User: The target is a DUF4142 domain-containing protein from an unclassified Dysgonomonas: MKNFLTILSCVILFSCNSQNKVNPEESLTLAYSSALQEQVTLSNKIQQAIAKGDFASFKSDVDTASVRLDRELSKINDLSVPAELNNYKSSAQEAITAFKNMTEIGNQFTQLTVNSTEQEYNDLITSFNELTSSKIPEAIEKVNGQKEKLIK

The starting minibinder is: EILSRKEILKQMLKFLNENSDKQFDQFPKFFKSSDDDDEEDEETEEILKSLKEENEEAKEAIEEALEELDQ

Here is the predicted structure of the unmutated complex.
Amino acid sequence: MKNFLTILSCVILFSCNSQNKVNPEESLTLAYSSALQEQVTLSNKIQQAIAKGDFASFKSDVDTASVRLDRELSKINDLSVPAELNNYKSSAQEAITAFKNMTEIGNQFTQLTVNSTEQEYNDLITSFNELTSSKIPEAIEKVNGQKEKLIK
Amino acid sequence: EILSRKEILKQMLKFLNENSDKQFDQFPKFFKSSDDDDEEDEETEEILKSLKEENEEAKEAIEEALEELDQ
Repeated sequence: MKNFLTILSCVILFSCNSQNKVNPEESLTLAYSSALQEQVTLSNKIQQAIAKGDFASFKSDVDTASVRLDRELSKINDLSVPAELNNYKSSAQEAITAFKNMTEIGNQFTQLTVNSTEQEYNDLITSFNELTSSKIPEAIEKVNGQKEKLIK
Repeated sequence: EILSRKEILKQMLKFLNENSDKQFDQFPKFFKSSDDDDEEDEETEEILKSLKEENEEAKEAIEEALEELDQ
């Protein structure tokens, strides 16, 4: 087994003391970007599972995404920020919460069986489509809007 | 409403085509520094390339499933 053990996350933790202080805006952006990467990966894997009709092999992917999203949200929750960053922090928290809803949808897909009804399957698809077509893009757009205000 | 498998796959492909371009254009640029360090730019590009490849894999899986339904 090759240890890709989290070079990105480990490097950040070991480097904190060399710079005295970590910029809170950069910390927010790093945590949010990591969560967004997980959301993109999970969404693509759910779509592949739907296309193949095979959800059994992807439970591990859902569990991994859930743990990583919780970690990034906790980093943001624990971050003390100046008042001018409050809206950026809040929008990032809201977005990662929306990303976590994707892990719940993914987990429900892993629970489908041959005895599940077409209605149960279609309800999950409807929930997935609502997340991907409106709730998640809206949350991302809000984060981007708050970040743009900080540049000026 | 209950959608057929073909309708579901067409919906998913439409969402991927419409959302992937917007999503990647709006991806935050968090590895750029005030320095002119090309290694940080390369890391950001590698991350985006990997995510785009995953998106293309999902599109290909959906397209293959649609082709099988037309046979």

Where do they meet?

Expert: The binder's two helices and connecting loop lie against target helices, where nonpolar Leu36, Val40, Ile50, Ala51 and Ile125 mix with polar Thr41, Asn44, Gln47 and Asn144. Every structure and outcome here is computed, not measured.

User: Call the best binder so far the parent sequence, and compare each candidate with it. What about methionine 12 to tryptophan with phenylalanine 27 to leucine?

Expert: This candidate scores far below the parent sequence. Met12, in the first helix, rests against target Gln47 and Ile50, while Phe27 in the loop covers target Leu36 and Gln37. The candidate cannot be placed reliably, so crowding by tryptophan and lost aromatic surface are only possible causes.

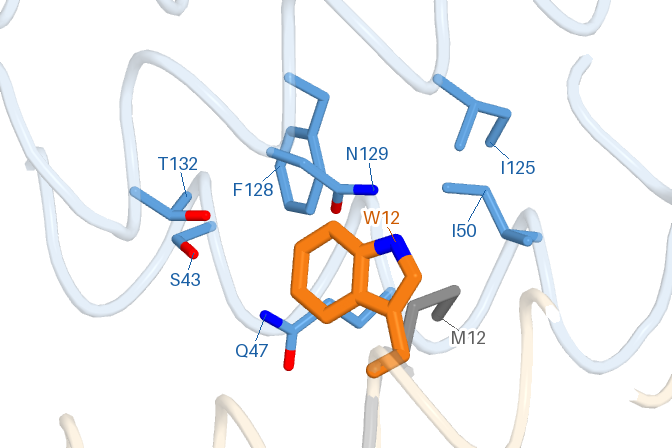
Methionine 12 (gray) to tryptophan (orange), overlaid on the earlier pose, with target residues including Gln47 and Ile50 in blue. These views use one predicted model apiece and draw its polar contacts as dashes; a bond that most other predictions lack is treated as absent in the text.

User: And alanine 61 to glycine?

Expert: It comes out behind in the prediction. Ala61, in the second helix, sits against target Gln48; glycine only grazes target Ala51, and binder Gln26 loses its backbone hydrogen bond to target Asn144. Removing the methyl group may cost both contact and helix stability.

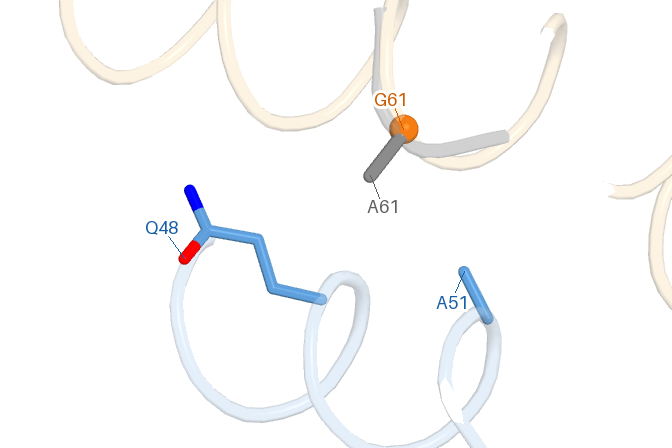
Alanine 61 to glycine, beside target Gln48 and Ala51.

User: Phenylalanine 30 to tryptophan, with isoleucine 47 to valine?

Expert: The pair scores below the parent sequence. The larger loop ring leaves target Thr29 and Ser33 for Tyr32, Asn144 and Lys147, hydrogen bonding to Asn144, while binder Gln26 loses its backbone bond there. Val47 keeps isoleucine's contact with target Gln37. Either change could be responsible.

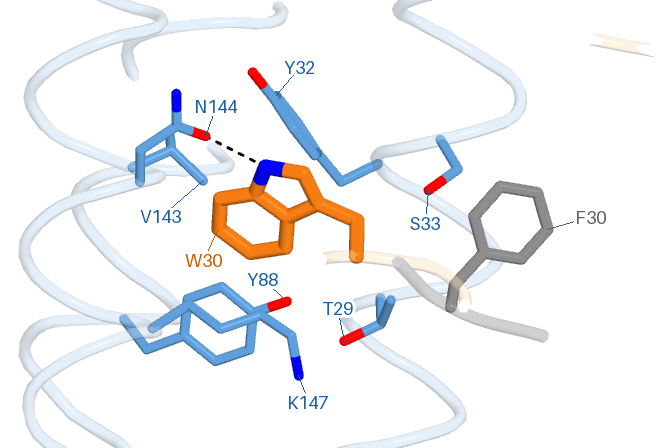
Phenylalanine 30 to tryptophan, with the old binder overlaid on the new pose, near target Thr29, Tyr32 and Asn144.

User: How about isoleucine 8 to valine and asparagine 55 to histidine?

Expert: These come out behind. Ile8 spans target Tyr121 and Ile125, but the shorter valine reaches only Ile125. Histidine gives up Asn55's hydrogen bond to target Asn44. Both losses plausibly matter, despite new contacts from the binder's loop.

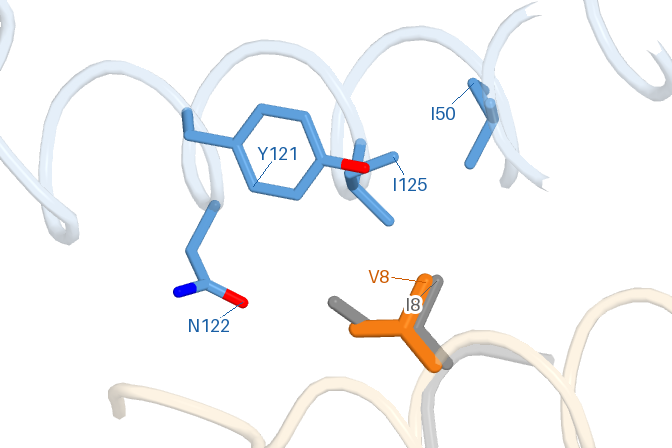
Isoleucine 8 to valine, near target Tyr121 and Ile125.

User: Arginine 5 to phenylalanine, plus leucine 51 to methionine?

Expert: The prediction puts this candidate behind. Arg5 hydrogen bonds to the target backbone at Ile50 and Ala51; phenylalanine lies against target Ile50 and Tyr121 but has no side-chain donor. Met51 retains leucine's contact with target Val40 and drops Gln37.

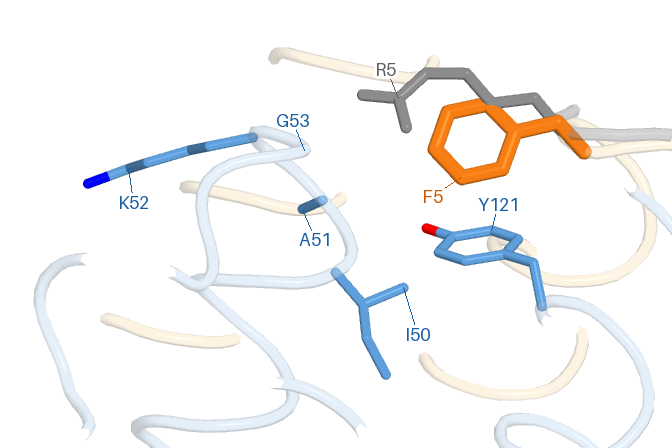
Arginine 5 to phenylalanine, near target Ile50, Ala51 and Tyr121.

User: What does alanine 65 to glycine do?

Expert: It scores below the parent sequence. Contact with target Ala51 almost disappears, and binder Asn55 loses its hydrogen bond to target Asn44. As at binder position 61, flexible glycine may loosen the second helix.

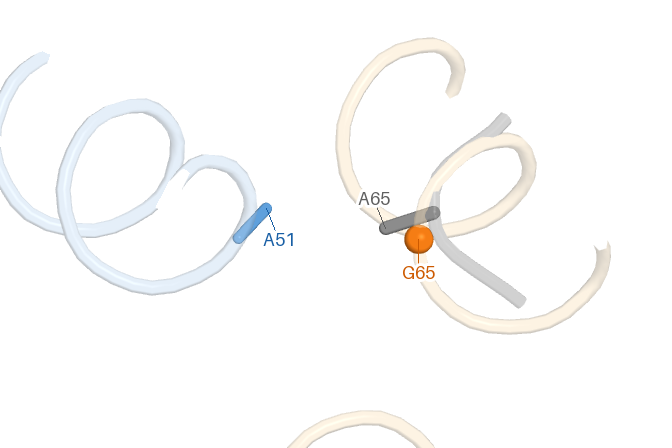
Alanine 65 to glycine, beside target Ala51.

User: Leucine 9 to asparagine, with glutamate 54 to phenylalanine?

Expert: Together they come out far behind. Leu9 normally meets target Ala51, while Glu54 hydrogen bonds to target Thr41 and touches Asn44. No dependable arrangement emerges for the candidate, but a polar group facing a nonpolar patch and a ring facing a hydroxyl both seem poor matches.

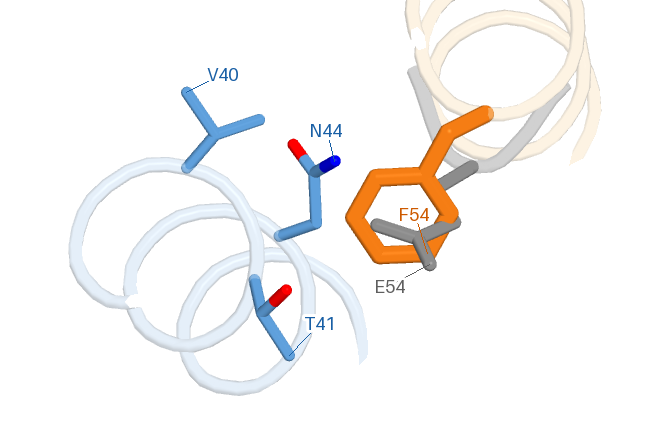
Glutamate 54 to phenylalanine, with target Val40, Thr41 and Asn44.

User: And phenylalanine 31 to tyrosine?

Expert: This scores above the parent sequence and replaces it, the first change carried forward. Phe31, in the loop, only brushes target Leu30, and tyrosine makes no lasting target contact. Binder Pro28 gains contact with target Thr29, so the benefit may be indirect, through loop shape.

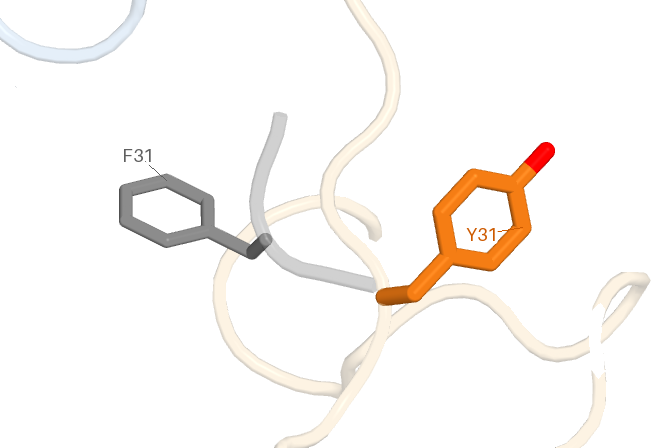
Phenylalanine 31 to tyrosine, with the old binder overlaid on the new pose and no target residue close enough to draw.

User: Isoleucine 2 to valine, with glutamate 54 to glutamine?

Expert: The candidate scores far below the parent sequence. Near the binder's N terminus, Ile2 covers target Glu118, Gln119 and Asn122; valine keeps only Glu118. Gln54 still hydrogen bonds to target Thr41 but loses contact with target Asn44, as does binder Asn55 its hydrogen bond. Reduced bulk or lost negative charge could contribute, though the pairing leaves them inseparable.

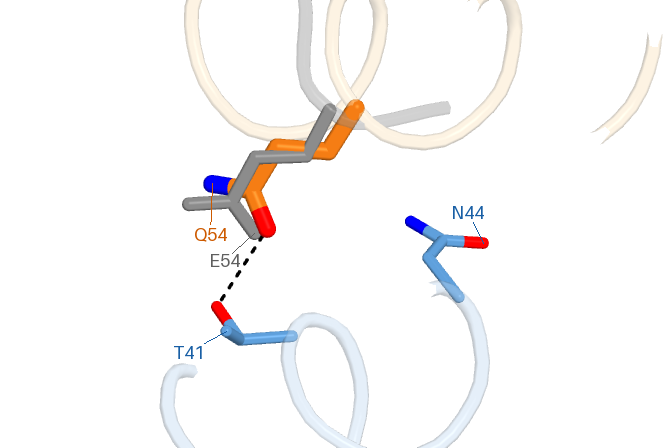
Glutamate 54 to glutamine, beside target Thr41 and Asn44.

User: What about lysine 22 to arginine?

Expert: It comes out about level and is not kept. Both side chains are positive, and neither engages the target consistently from this spot in the first helix.

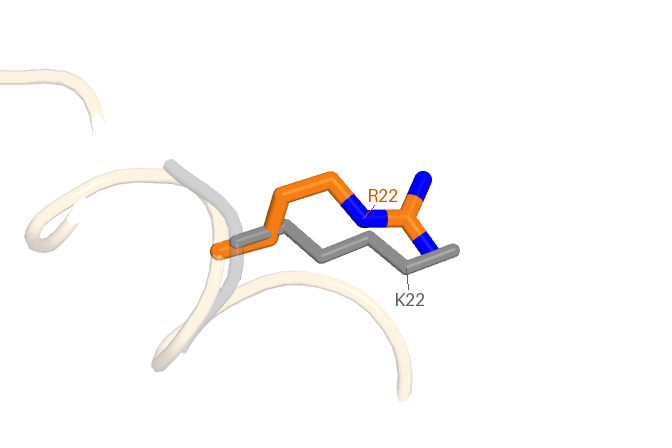
Lysine 22 to arginine, with no target residue close enough to draw.

User: Leucine 9 to methionine?

Expert: That lands far behind in the prediction. The side chain moves from target Ala51 to Ile50, and binder Leu3 loses its backbone hydrogen bond to target Asn122. Since methionine is also nonpolar, leucine's particular shape probably helps seat this end of the binder.

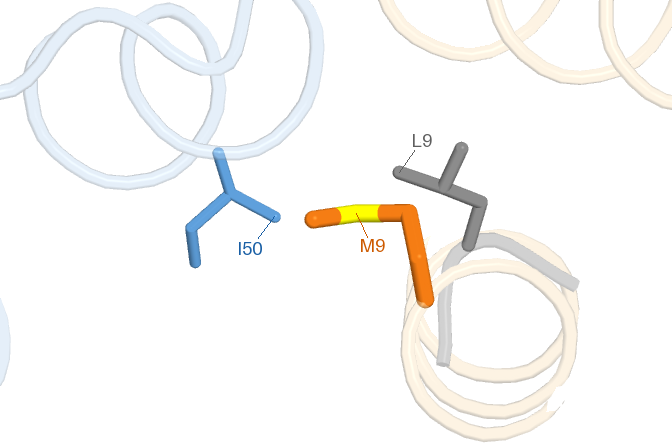
Leucine 9 to methionine beside target Ile50, with the old binder overlaid on the new pose.

User: Phenylalanine 15 to arginine, with aspartate 38 to valine?

Expert: This pair comes out ahead, and both changes join the parent sequence. Phe15, in the first helix, lies against target Thr132 and Ser133; arginine hydrogen bonds to them and to target Asn129, which plausibly suits that polar patch. Binder Asn55 loses its bond to target Asn44. Loop position 38 has no persistent target contact either way, but may still contribute.

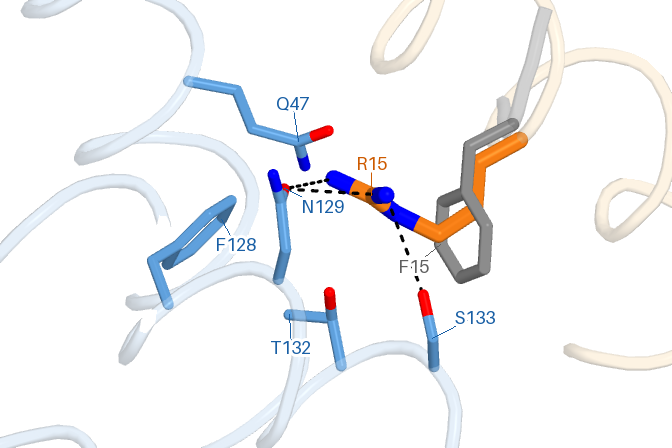
Phenylalanine 15 to arginine, near target Asn129, Thr132 and Ser133.

User: How does glutamine 26 to asparagine fare?

Expert: It roughly ties with the parent sequence, which stays. Gln26 touches target Leu36 and Ile140 and makes a backbone hydrogen bond to target Asn144, which the shorter asparagine merely skims. The contacts do not explain why these losses are tolerated.

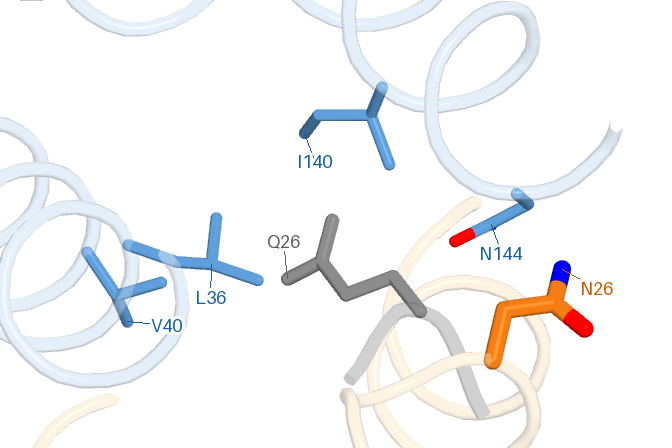
Glutamine 26 to asparagine, near target Leu36, Ile140 and Asn144.

User: Glutamate 57 to asparagine and alanine 58 to asparagine?

Expert: They score far below the parent sequence. Binder position 57 loses its faint contact with target Gln48. Where Ala58 nestles against target Asn44, asparagine bonds to that residue's backbone and meets target Gln47 and Gln48. The binder shifts, and its Arg15 lets go of target Thr132, suggesting that position 58 may lack room for a larger residue.

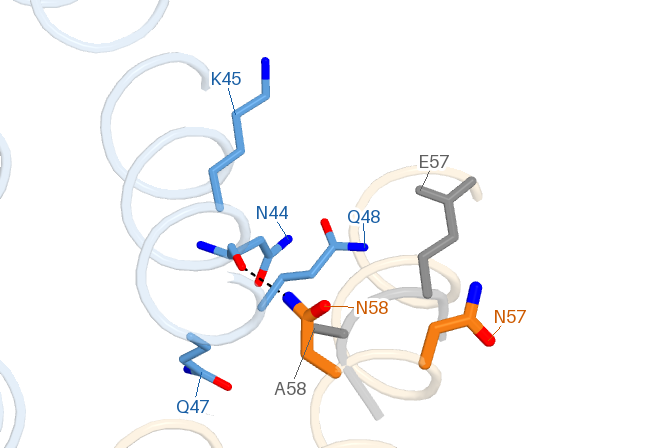
Glutamate 57 to asparagine and alanine 58 to asparagine, near target Asn44, Gln47 and Gln48.

User: Leucine 3 to histidine?

Expert: Histidine comes out behind. Leu3's backbone hydrogen bond to target Asn122 gives way to a glancing contact. The side chain may matter by positioning the backbone of this terminal loop.

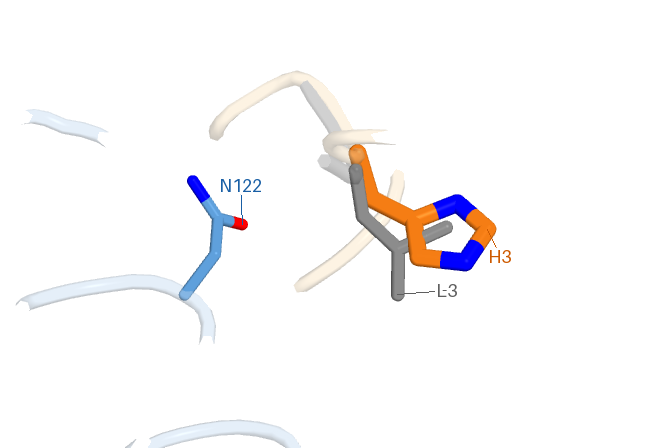
Leucine 3 to histidine, beside target Asn122.

User: What about lysine 22 to arginine on the current parent sequence?

Expert: Here it scores above the parent sequence and is kept. Neither residue holds a steady target contact. Binder Asn55 regains its hydrogen bond to target Asn44, while binder Arg15 loses its bonds to target Thr132 and Ser133, and binder Leu16 draws back from target Gln47. The changes at binder positions 15 and 38 may account for the different outcome, but the contacts give no clear reason.

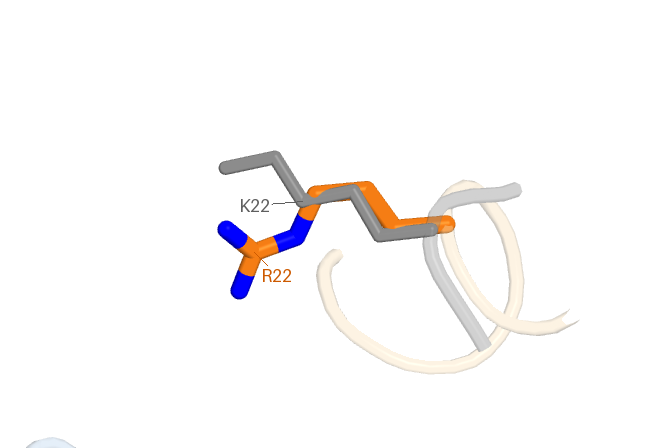
Lysine 22 to arginine, with no target residue near enough to show.

User: Leucine 16 to asparagine, with lysine 29 to arginine?

Expert: The candidate comes out ahead in the prediction, and both changes are kept. Leu16 hardly reaches target Asn44 and Gln47, whereas asparagine hydrogen bonds to Gln47. Loop position 29 retains its backbone bond to target Lys147, and binder Gln23 and Phe27 gain contact with target Val40. Pairing amide with amide is a plausible benefit, though neither change is tested alone.

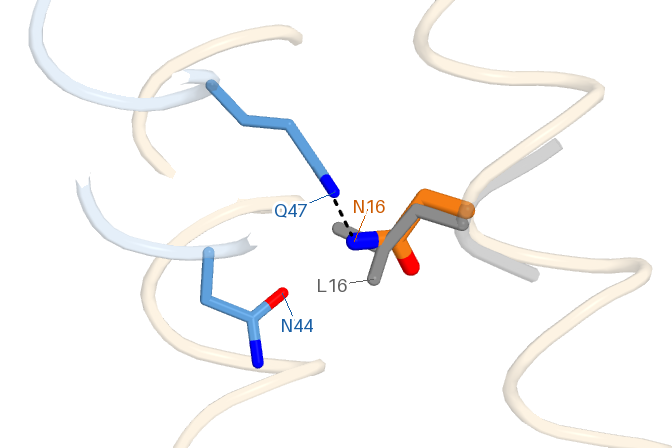
Leucine 16 to asparagine, beside target Asn44 and Gln47.

User: Which design is best overall?

Expert: That last candidate, which scores far above the start in the prediction: EILSRKEILKQMLKRNNENSDRQFDQFPRFYKSSDDDVEEDEETEEILKSLKEENEEAKEAIEEALEELDQ

It carries phenylalanine 15 to arginine, leucine 16 to asparagine, lysine 22 to arginine, lysine 29 to arginine, phenylalanine 31 to tyrosine and aspartate 38 to valine.

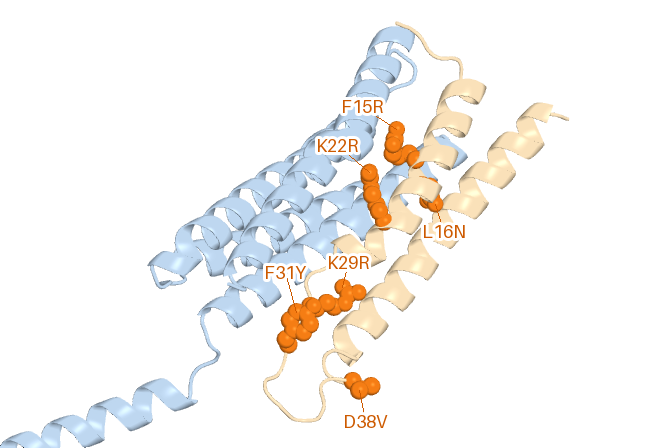
The final complex, with the target pale blue, the binder pale orange and side chains that differ from the start as orange spheres.

User: What does this target want from a binder?

Expert: The predictions favor well-fitted nonpolar side chains near the binder's N terminus, most clearly Leu9 against target Ala51, with binder Ile2, Leu3, Ile8 and Met12 alongside and Arg5 bonding to the target backbone. Further along, they favor polar residues facing polar surface: Arg15 by target Thr132 and Ser133, and Asn16 at target Gln47, although each arrives with another change. Arg22, which meets target Pro137 in the final design, and Tyr31 also help, for less clear reasons.

In the binder's loop, Phe27, Pro28 and Phe30 supply rings that cover the target helix. In its second helix, the favored pattern is nonpolar Ile47 and Leu51, hydrogen bonds from Glu54 and Asn55 to target Thr41 and Asn44, and small alanines at binder positions 58, 61 and 65.

The predictions argue directly against glycine at binder position 61 or 65, methionine at 9 and histidine at 3. More tentatively, from paired changes, they discourage extra bulk at 12, 30 or 58, shorter side chains at 2 or 8, and replacing the hydrogen-bonding residues at 5, 54 or 55.